# Side-chain requirements of an antibody interface with a plant metallo-beta-lactamase domain

A surface that mixes hydrocarbon with charge poses a double problem: a binder must cover the nonpolar groups without depriving the polar ones of partners. The site studied here combines a leucine-bearing helix, a beta strand and a lysine-containing loop. It belongs to a metallo-beta-lactamase domain-containing protein from flowering plants (Mesangiospermae), and the binder is an antibody Fv. Nothing here is measured experimentally; all structures and binding effects are computational predictions.

Target sequence: QVIPLPVWHGQGYRSLGFRFGDICYISDVSDIPDETYKLLEDCQLLILDALRPDRSSSTHFGLPRALEEVRKIKPKRTLFTG

Starting Fv: VH: QVQLQESGPGLVKPSETLSLTCTVSGGSISGSFSAWGWIRQPPGKGLEWIGSIYFAELTIYNPSLKSRVTISVDTSKNQFSLKMNSMTAADTAVYYCARLSDGGGPNEVNLGSEYFDYWGQGTLVTVSS VL: QSALTQPPSVSGAPGQRVAISCTGSSASIGAYNNVHWYQQLPRTAPKLLIYGNSKRPSGVPDRFSGSQSGTSASLVITGLQPEDEADYFCQSYDLSLDALVFGTGTKVTVL

Predicted structure:
């Protein structure tokens, strides 16, 4: 079963991450709505797109913000893509 | 290889602010997936994590100290610093800077696995009038 | 306060085996199942001894070994040597405190 994970991709733009059991995959994300964190509970592996630390974008997380999200979601393991 | 060295005053008066600097050599403080921390040890006692800085930008603090601690970075000098307000005799300790690692591969972050792989020699800070 | 409990001291004769326990909780050791150990020789900085429960950094002799099960961990020193006389600290992350936490420390005495 695939569970969609609503996220924001820039101001006013929506995107989706996807959850496959204990694995959560999120790309093209600039912010996560409060409701979406409920769908991320008990995540074992988080795959999260993040720009390198020396870059930032209104449509994507940089590494510092991505790490903040990892600390909120508390997955066992995180892989950054990007 | 990475080396760390603390510097700063060894004596601080009560209610004043401690300011310490850690100079990093043999590696860049601002590299991707870089993490650096401060730990203290009262004489004859155990170790207490104070806080860490990630990616030269994101600071995370021990909740018990968060209200009076600031960690910052000066990338031009390859240094990171600790500022601790309102010092008391209970803050007398050896202060260490250290590098954090999580043992993960490239692009992997495992926050529950963090450890300190390189330590500075430590600097004693005494709080006394 | 620290969430990880260690015995205050252990002792052994040269050549003997000593074990140091590190007891946590489901929120600490049990949350991520990752424990690290540091050796602190007198008047020196701590040094990483074991990471990821059982891995040894380069230069650490194989007479030091670690293990983790449930909410506890153990450091074992076999073939105890006089230079092993030091303080030993375990360390993990505590999910409920959202903090890196160290054990209370164990002094190893070589008789």
């Amino acid at each position: 079963q695939v569970i969609p994970l609503p996220v924001w991709h820039g101001q006013g733009y929506r995107s989706l991450g996807f959850r496959f059991g204990d694995i959560c995959y999120i790309s093209d994300v600039s912010d996560i709505p409060d409701e979406t964190y409920k769908l991320l509970e008990d995540c074992q592996l988080l795959i999260l797109d993040a720009l390198r630390p020396d870059r930032s974008s209104s449509t994507h997380f940089g590494l510092p913000r991505a790490l903040e999200e990892v600390r909120k979601i508390k997955p066992k393991r995180t892989l950054f893509t990007g | 290889q990475v080396q760390l060295q603390e510097s700063g005053p060894g004596l601080v008066k009560p209610s004043e602010t401690l300011s310490l600097t850690c100079t990093v050599s043999g590696g860049s403080i601002s590299g991707s997936f870089s993490a650096w921390g401060w730990i203290r040890q009262p004489p004859g006692k155990g170790l207490e994590w104070i806080g860490s800085i990630y990616f030269a930008e994101l600071t995370i603090y021990n909740p018990s100290l968060k209200s009076r601690v600031t960690i910052s970075v000066d990338t031009s000098k390859n240094q990171f610093s600790l500022k601790m307000n309102s010092m008391t005799a209970a803050d007398t300790a050896v202060y260490y800077c250290a590098r954090l690692s999580d043992g993960g591969g490239p692009n992997e972050v495992n926050l529950g696995s963090e450890y300190f792989d390189y330590w500075g020699q430590g600097t004693l800070v005494t709080v006394s009038s | 306060q620290s969430a990880l409990t260690q015995p205050p001291s252990v002792s052994g004769a040269p050549g003997q085996r000593v074990a140091i326990s590190c007891t946590g909780s489901s929120a600490s050791i049990g949350a991520y199942n990752n424990v690290h150990w540091y050796q602190q020789l007198p008047r020196t900085a701590p040094k990483l001894l074991i990471y990821g429960n059982s891995k040894r950094p380069s230069g650490v002799p194989d007479r030091f070994s670690g293990s983790q099960s449930g909410t506890s961990a153990s450091l074992v020193i076999t073939g105890l040597q006089p230079e092993d006389e030091a303080d030993y600290f375990c360390q993990s992350y505590d999910l409920s405190l959202d903090a890196l936490v160290f054990g209370t420390g164990t002094k190893v005495t070589v008789l």

Residues are numbered sequentially along each chain, without an antibody numbering scheme. Each variant is compared with the parent sequence, meaning the best design up to that point.

## The target strand and the CDR-H1 and CDR-L3 contacts

The heavy-chain N107F variant is predicted to bind about as well as the parent sequence, which stays unchanged. Either residue at this CDR-H3 position forms a main-chain hydrogen bond with target F80, an interaction that needs no particular side chain. The ring adds packing against target R52 to no evident benefit.

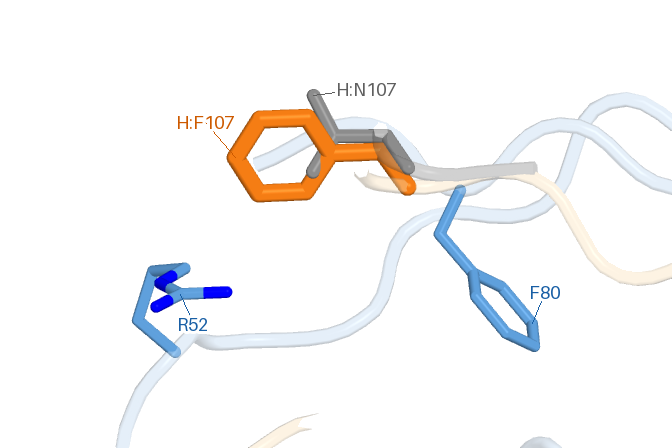
Heavy-chain N107F near target R52 and F80, with the old side chain gray, the new one orange and target residues blue. These views use one predicted model apiece and draw its polar contacts as dashes; the description keeps to bonds found in a majority of the models.

Against the parent sequence, heavy-chain E108W with light-chain D98S is computed to be far worse. The original acids, in CDR-H3 and CDR-L3, form salt bridges with target R77 and R71 respectively. Losing both may cost the Fv its electrostatic anchors, but the variant yields no reliable bound structure to inspect.

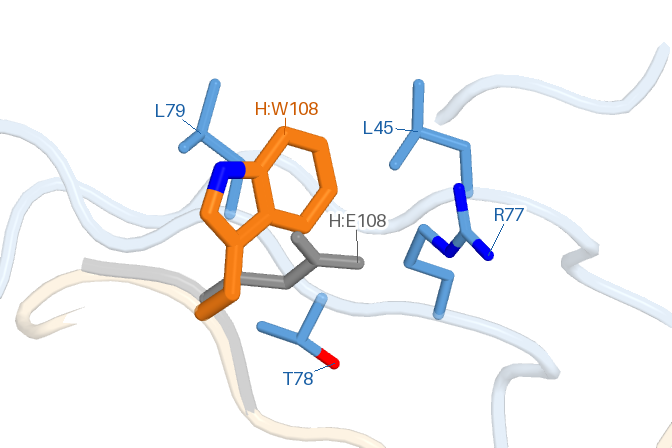
Heavy-chain E108W with target R77, T78 and L79.

If heavy-chain S32R is introduced, the prediction is improved binding, and the substitution is carried forward. In CDR-H1, serine rests against target P53, whereas arginine contacts L51. No salt bridge appears, so the gain plausibly comes from the long aliphatic stem reaching a nonpolar partner.

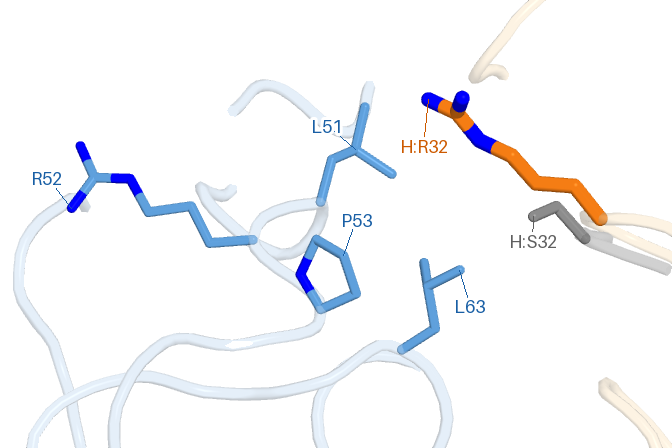
Heavy-chain S32R with target L51, P53 and L63.

The light-chain Y93L variant is predicted to bind better and becomes the parent sequence. The CDR-L3 tyrosine has no persistent target contact and leucine only grazes R71, suggesting an indirect effect. Heavy-chain R32 gains packing on target L63 and heavy-chain E108 on R77. Heavy-chain L111 forms a main-chain hydrogen bond with target K76, while light-chain A31 loses its bond to that residue.

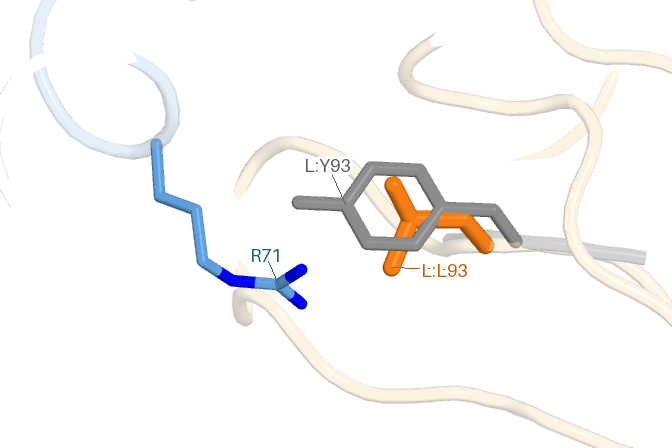
Light-chain Y93L beside target R71.

## The lysine loop and the helix face

Relative to the parent sequence, light-chain Y32R is computed to bind worse. The CDR-L1 tyrosine lies against target P75 and K76 and hydrogen-bonds to the backbone of K74 and P75. Arginine keeps the K74 bond but turns toward D42 and C43, forming a salt bridge with D42, and heavy-chain L111 loses its K76 bond. The new charge pair apparently cannot replace a ring seated on the loop.

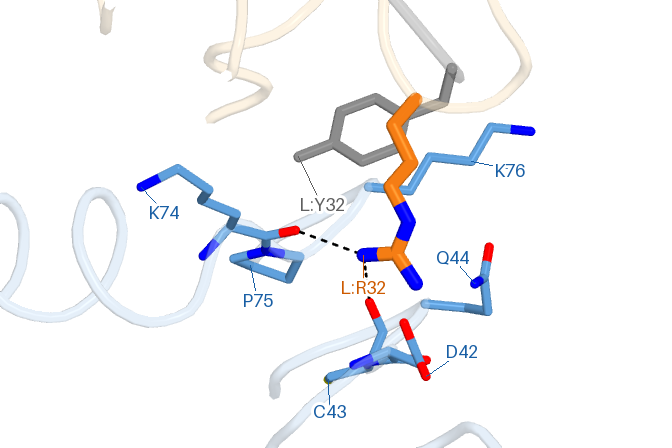
Light-chain Y32R with target D42, C43, K74, P75 and K76.

If heavy-chain F55Y and E108N are introduced together, binding is expected to suffer. In CDR-H2, tyrosine retains target L63 and L67 but loses the phenylalanine's contact with P64. Neutral asparagine gives up the R77 salt bridge and only skims the target strand. Either loss could be responsible.

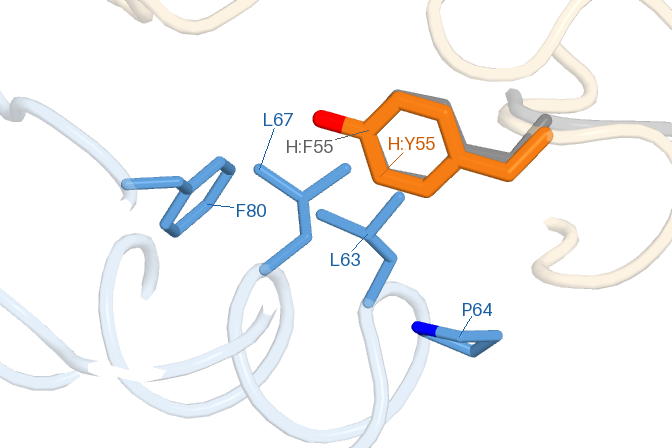
Heavy-chain F55Y with target L63, P64 and L67.

The variant carrying heavy-chain E57Q and L58E is predicted to bind worse. Of these CDR-H2 residues, glutamine loses the contact with target P64, while the new glutamate keeps P64 but leaves L67 and E68. A carboxylate probably suits neither that leucine nor that acid, although its effect is not isolated.

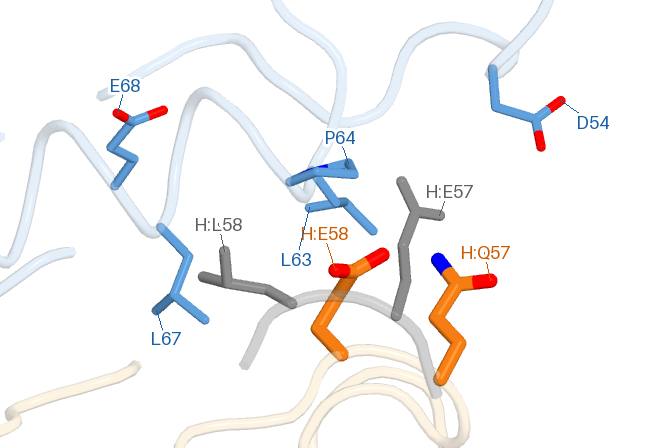
Heavy-chain E57Q and L58E with target P64, L67 and E68.

Compared with the parent sequence, heavy-chain F33Y with light-chain Y32P is computed to be far worse. The CDR-H1 ring still meets target L63 and F80, but proline retains only the K76 contact and has no donor for the backbone of K74 and P75. The visible damage centers on this loop, though the added heavy-chain hydroxyl may also contribute.

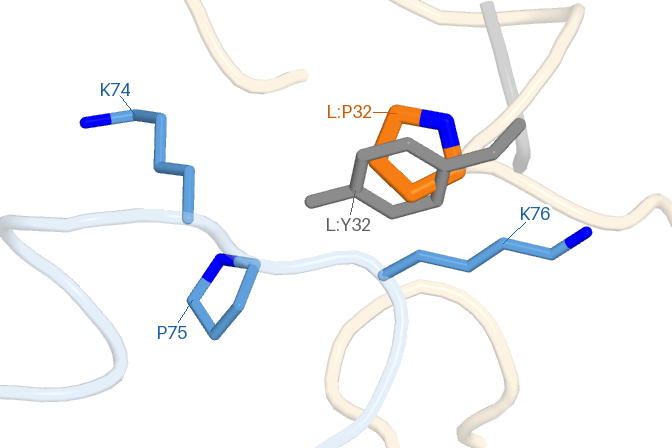
Light-chain Y32P with target K74, P75 and K76.

If heavy-chain E57P is introduced, the prediction is severe impairment. Contact with target P64 becomes marginal, and the neighboring heavy-chain Y54 and F55 lose L67 and L63 respectively. Proline restricts backbone geometry, so it probably distorts the CDR-H2 loop that presents these rings.

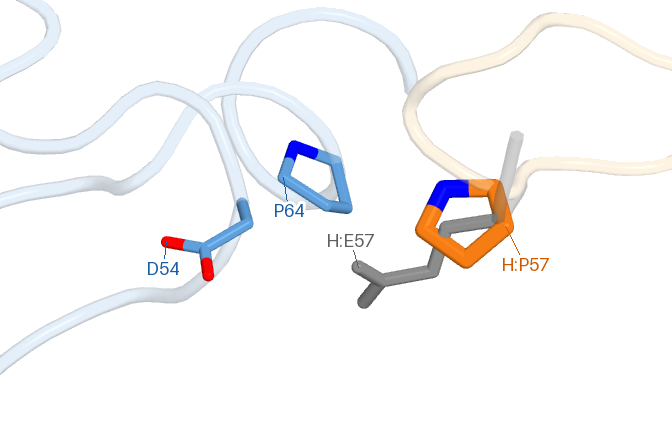
Heavy-chain E57P with target D54 and P64.

The variant combining heavy-chain F55L and light-chain Y32V is predicted to bind worse. Leucine preserves the contacts with target L63, P64 and L67, whereas the short valine loses all steady contact with the lysine loop. This points toward the light-chain substitution without establishing that leucine is harmless.

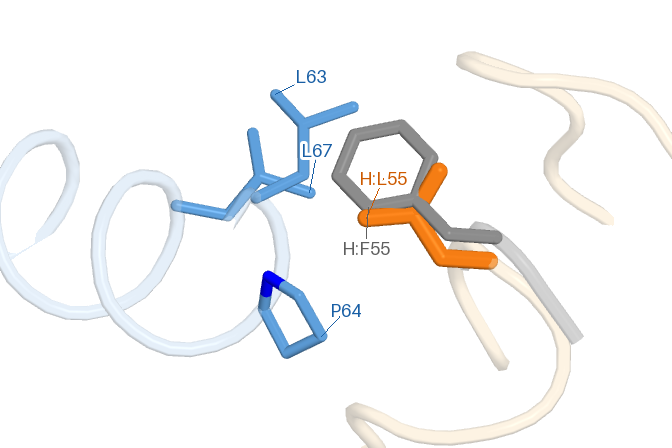
Heavy-chain F55L with target L63, P64 and L67.

## CDR-H3 and its neighbors along the helix and strand

Against the parent sequence, heavy-chain E108D is computed to be far worse. Aspartate retains the salt bridge with target R77 but loses L79. Hydrogen bonds from heavy-chain L111 to target K76 and from light-chain Y32 to K74 also disappear. Charge alone is apparently insufficient: with one methylene fewer, reaching the arginine may pull the loop out of position.

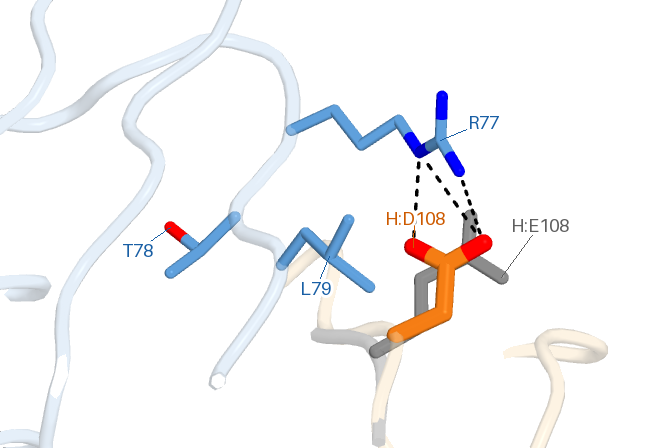
Heavy-chain E108D with target R77, T78 and L79.

If heavy-chain V109Y and L111M are introduced, binding is expected to improve, and both are carried forward. Tyrosine keeps the valine's main-chain bond to target T78 and its packing on F80, while adding L67, V70 and a hydrogen bond to R71. Flexible methionine keeps target R71 and K74 and adds V70, but lacks the main-chain bond to K76. Together they appear to fill the nonpolar space between helix and strand more completely.

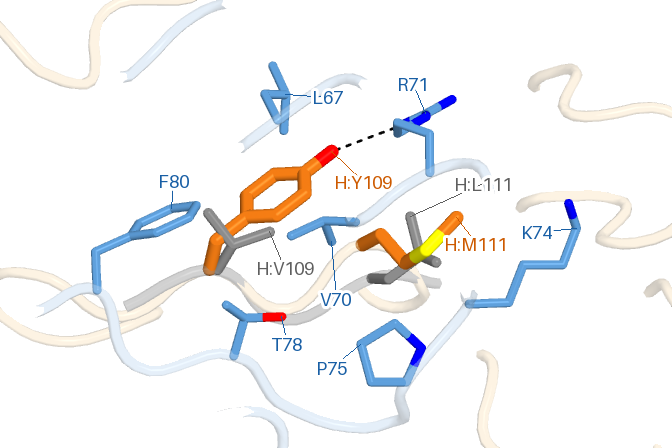
Heavy-chain V109Y and L111M with target L67, V70, R71, K74, T78 and F80.

The heavy-chain L58F variant is predicted to bind worse than this new parent sequence. Both side chains touch target L67 and E68, so the contacts do not explain the difference. A rigid ring may simply fit the helix less well.

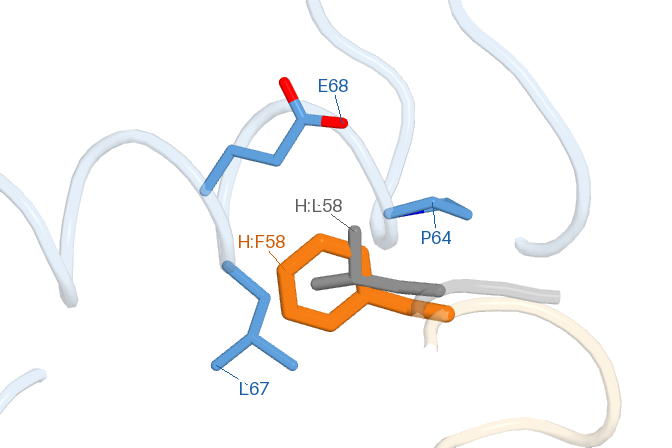
Heavy-chain L58F with target P64, L67 and E68.

Relative to the parent sequence, heavy-chain N107G with light-chain Y32R is computed to be worse. Glycine keeps the main-chain bond to target F80 but loses the packing that asparagine now makes on L51. Arginine again trades P75 and K76 for D42 and C43. Since Y32R is unfavorable alone in an earlier parent sequence, the cost of glycine is unclear.

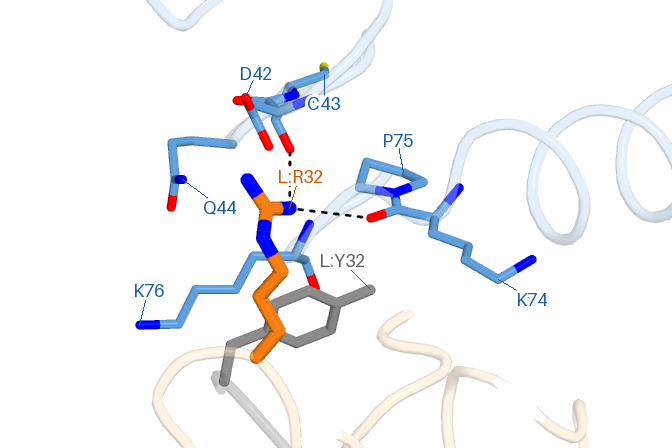
Light-chain Y32R with target D42, C43, K74, P75 and K76.

If heavy-chain E108I is introduced, the prediction is weaker binding. Isoleucine touches target R77 but cannot pair with its charge, and it loses L79. A new hydrogen bond from heavy-chain N110 to R77 does not seem to compensate. As with aspartate, the results suggest that glutamate's reach matters along with its charge.

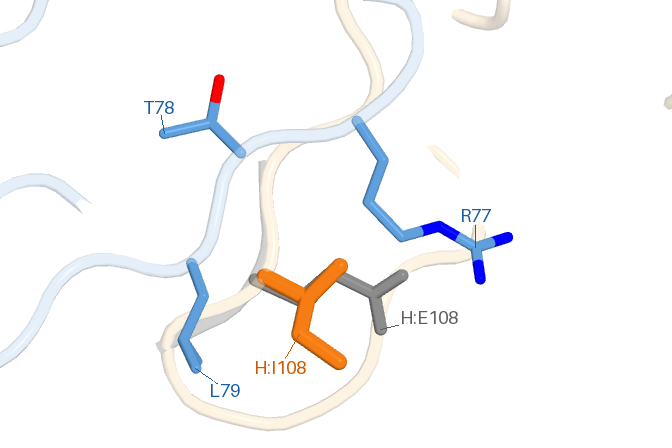
Heavy-chain E108I with target R77, T78 and L79.

The variant carrying heavy-chain L58R and N110W is predicted to bind far worse. Arginine contacts target E68 without a salt bridge and loses L67, while tryptophan presses on R77 where asparagine makes only glancing contact. The Fv shifts, and light-chain Y32 loses both hydrogen bonds to the lysine loop. Either larger side chain could drive the displacement.

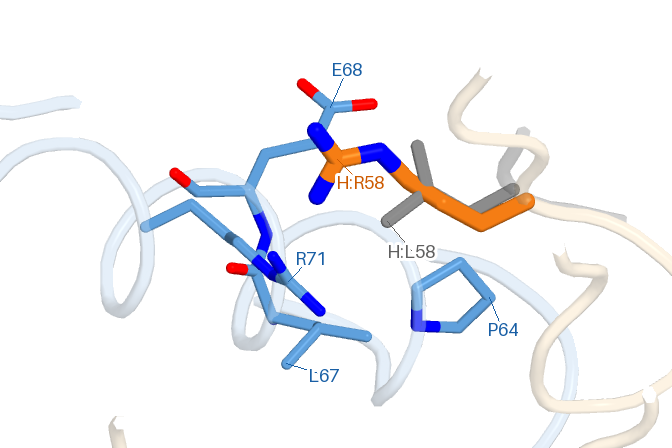
Heavy-chain L58R with target L67, E68 and R71.

Compared with the parent sequence, heavy-chain Y109W with light-chain L95A is computed to be far worse. Tryptophan retains target L67, T78 and F80 but loses V70 and, lacking the phenolic hydroxyl, the bond to R71. In CDR-L3, alanine scarcely reaches target K74, against which leucine packs. The two effects cannot be separated.

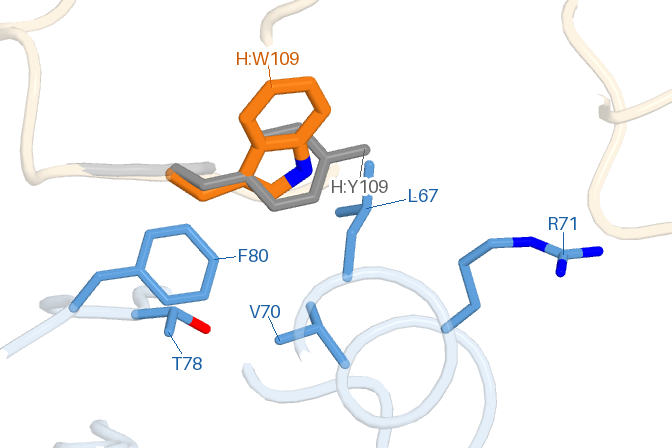
Heavy-chain Y109W with target L67, V70, R71, T78 and F80.

## The assembled interface

The best design carries heavy-chain S32R, V109Y and L111M and light-chain Y93L. It is predicted to bind far better than the starting Fv, and its interface is modelled with confidence.

Final Fv: VH: QVQLQESGPGLVKPSETLSLTCTVSGGSISGRFSAWGWIRQPPGKGLEWIGSIYFAELTIYNPSLKSRVTISVDTSKNQFSLKMNSMTAADTAVYYCARLSDGGGPNEYNMGSEYFDYWGQGTLVTVSS VL: QSALTQPPSVSGAPGQRVAISCTGSSASIGAYNNVHWYQQLPRTAPKLLIYGNSKRPSGVPDRFSGSQSGTSASLVITGLQPEDEADYFCQSLDLSLDALVFGTGTKVTVL

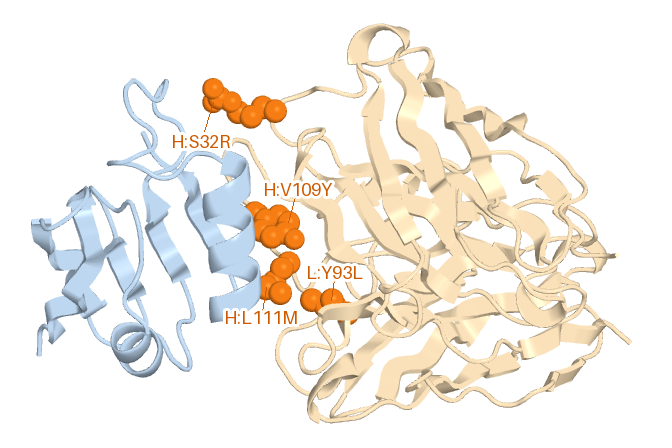
The final complex, with the target pale blue, the binder pale orange and side chains that differ from the start as orange spheres.

The predictions favor close nonpolar cover for target L63, P64, L67, V70 and F80. The heavy chain supplies it through aromatic residues at 33, 54 and 55, leucine at 58, and the jointly introduced Y109 and M111, with the long R32 reaching target L51. Heavy-chain positions 107 and 109 pair with the target strand through their backbones, and 107 tolerates phenylalanine.

On the basic side, the predictions favor glutamate at heavy-chain 108 for target R77 and L79, and tyrosine at light-chain 32 for the K74 to K76 loop. Target R71 takes salt bridges from heavy-chain E114 and light-chain D98 and hydrogen bonds from heavy-chain Y54 and Y109. Leucine at light-chain 95 covers target K74, while leucine at light-chain 93 seems to help indirectly.

The clearest substitutions to avoid, on these predictions, are aspartate or isoleucine at heavy-chain 108, proline at heavy-chain 57, phenylalanine at heavy-chain 58 and arginine at light-chain 32. Charged residues at heavy-chain 58 and tryptophan at heavy-chain 108, 109 or 110 are also suspect, although each is tested only alongside another substitution.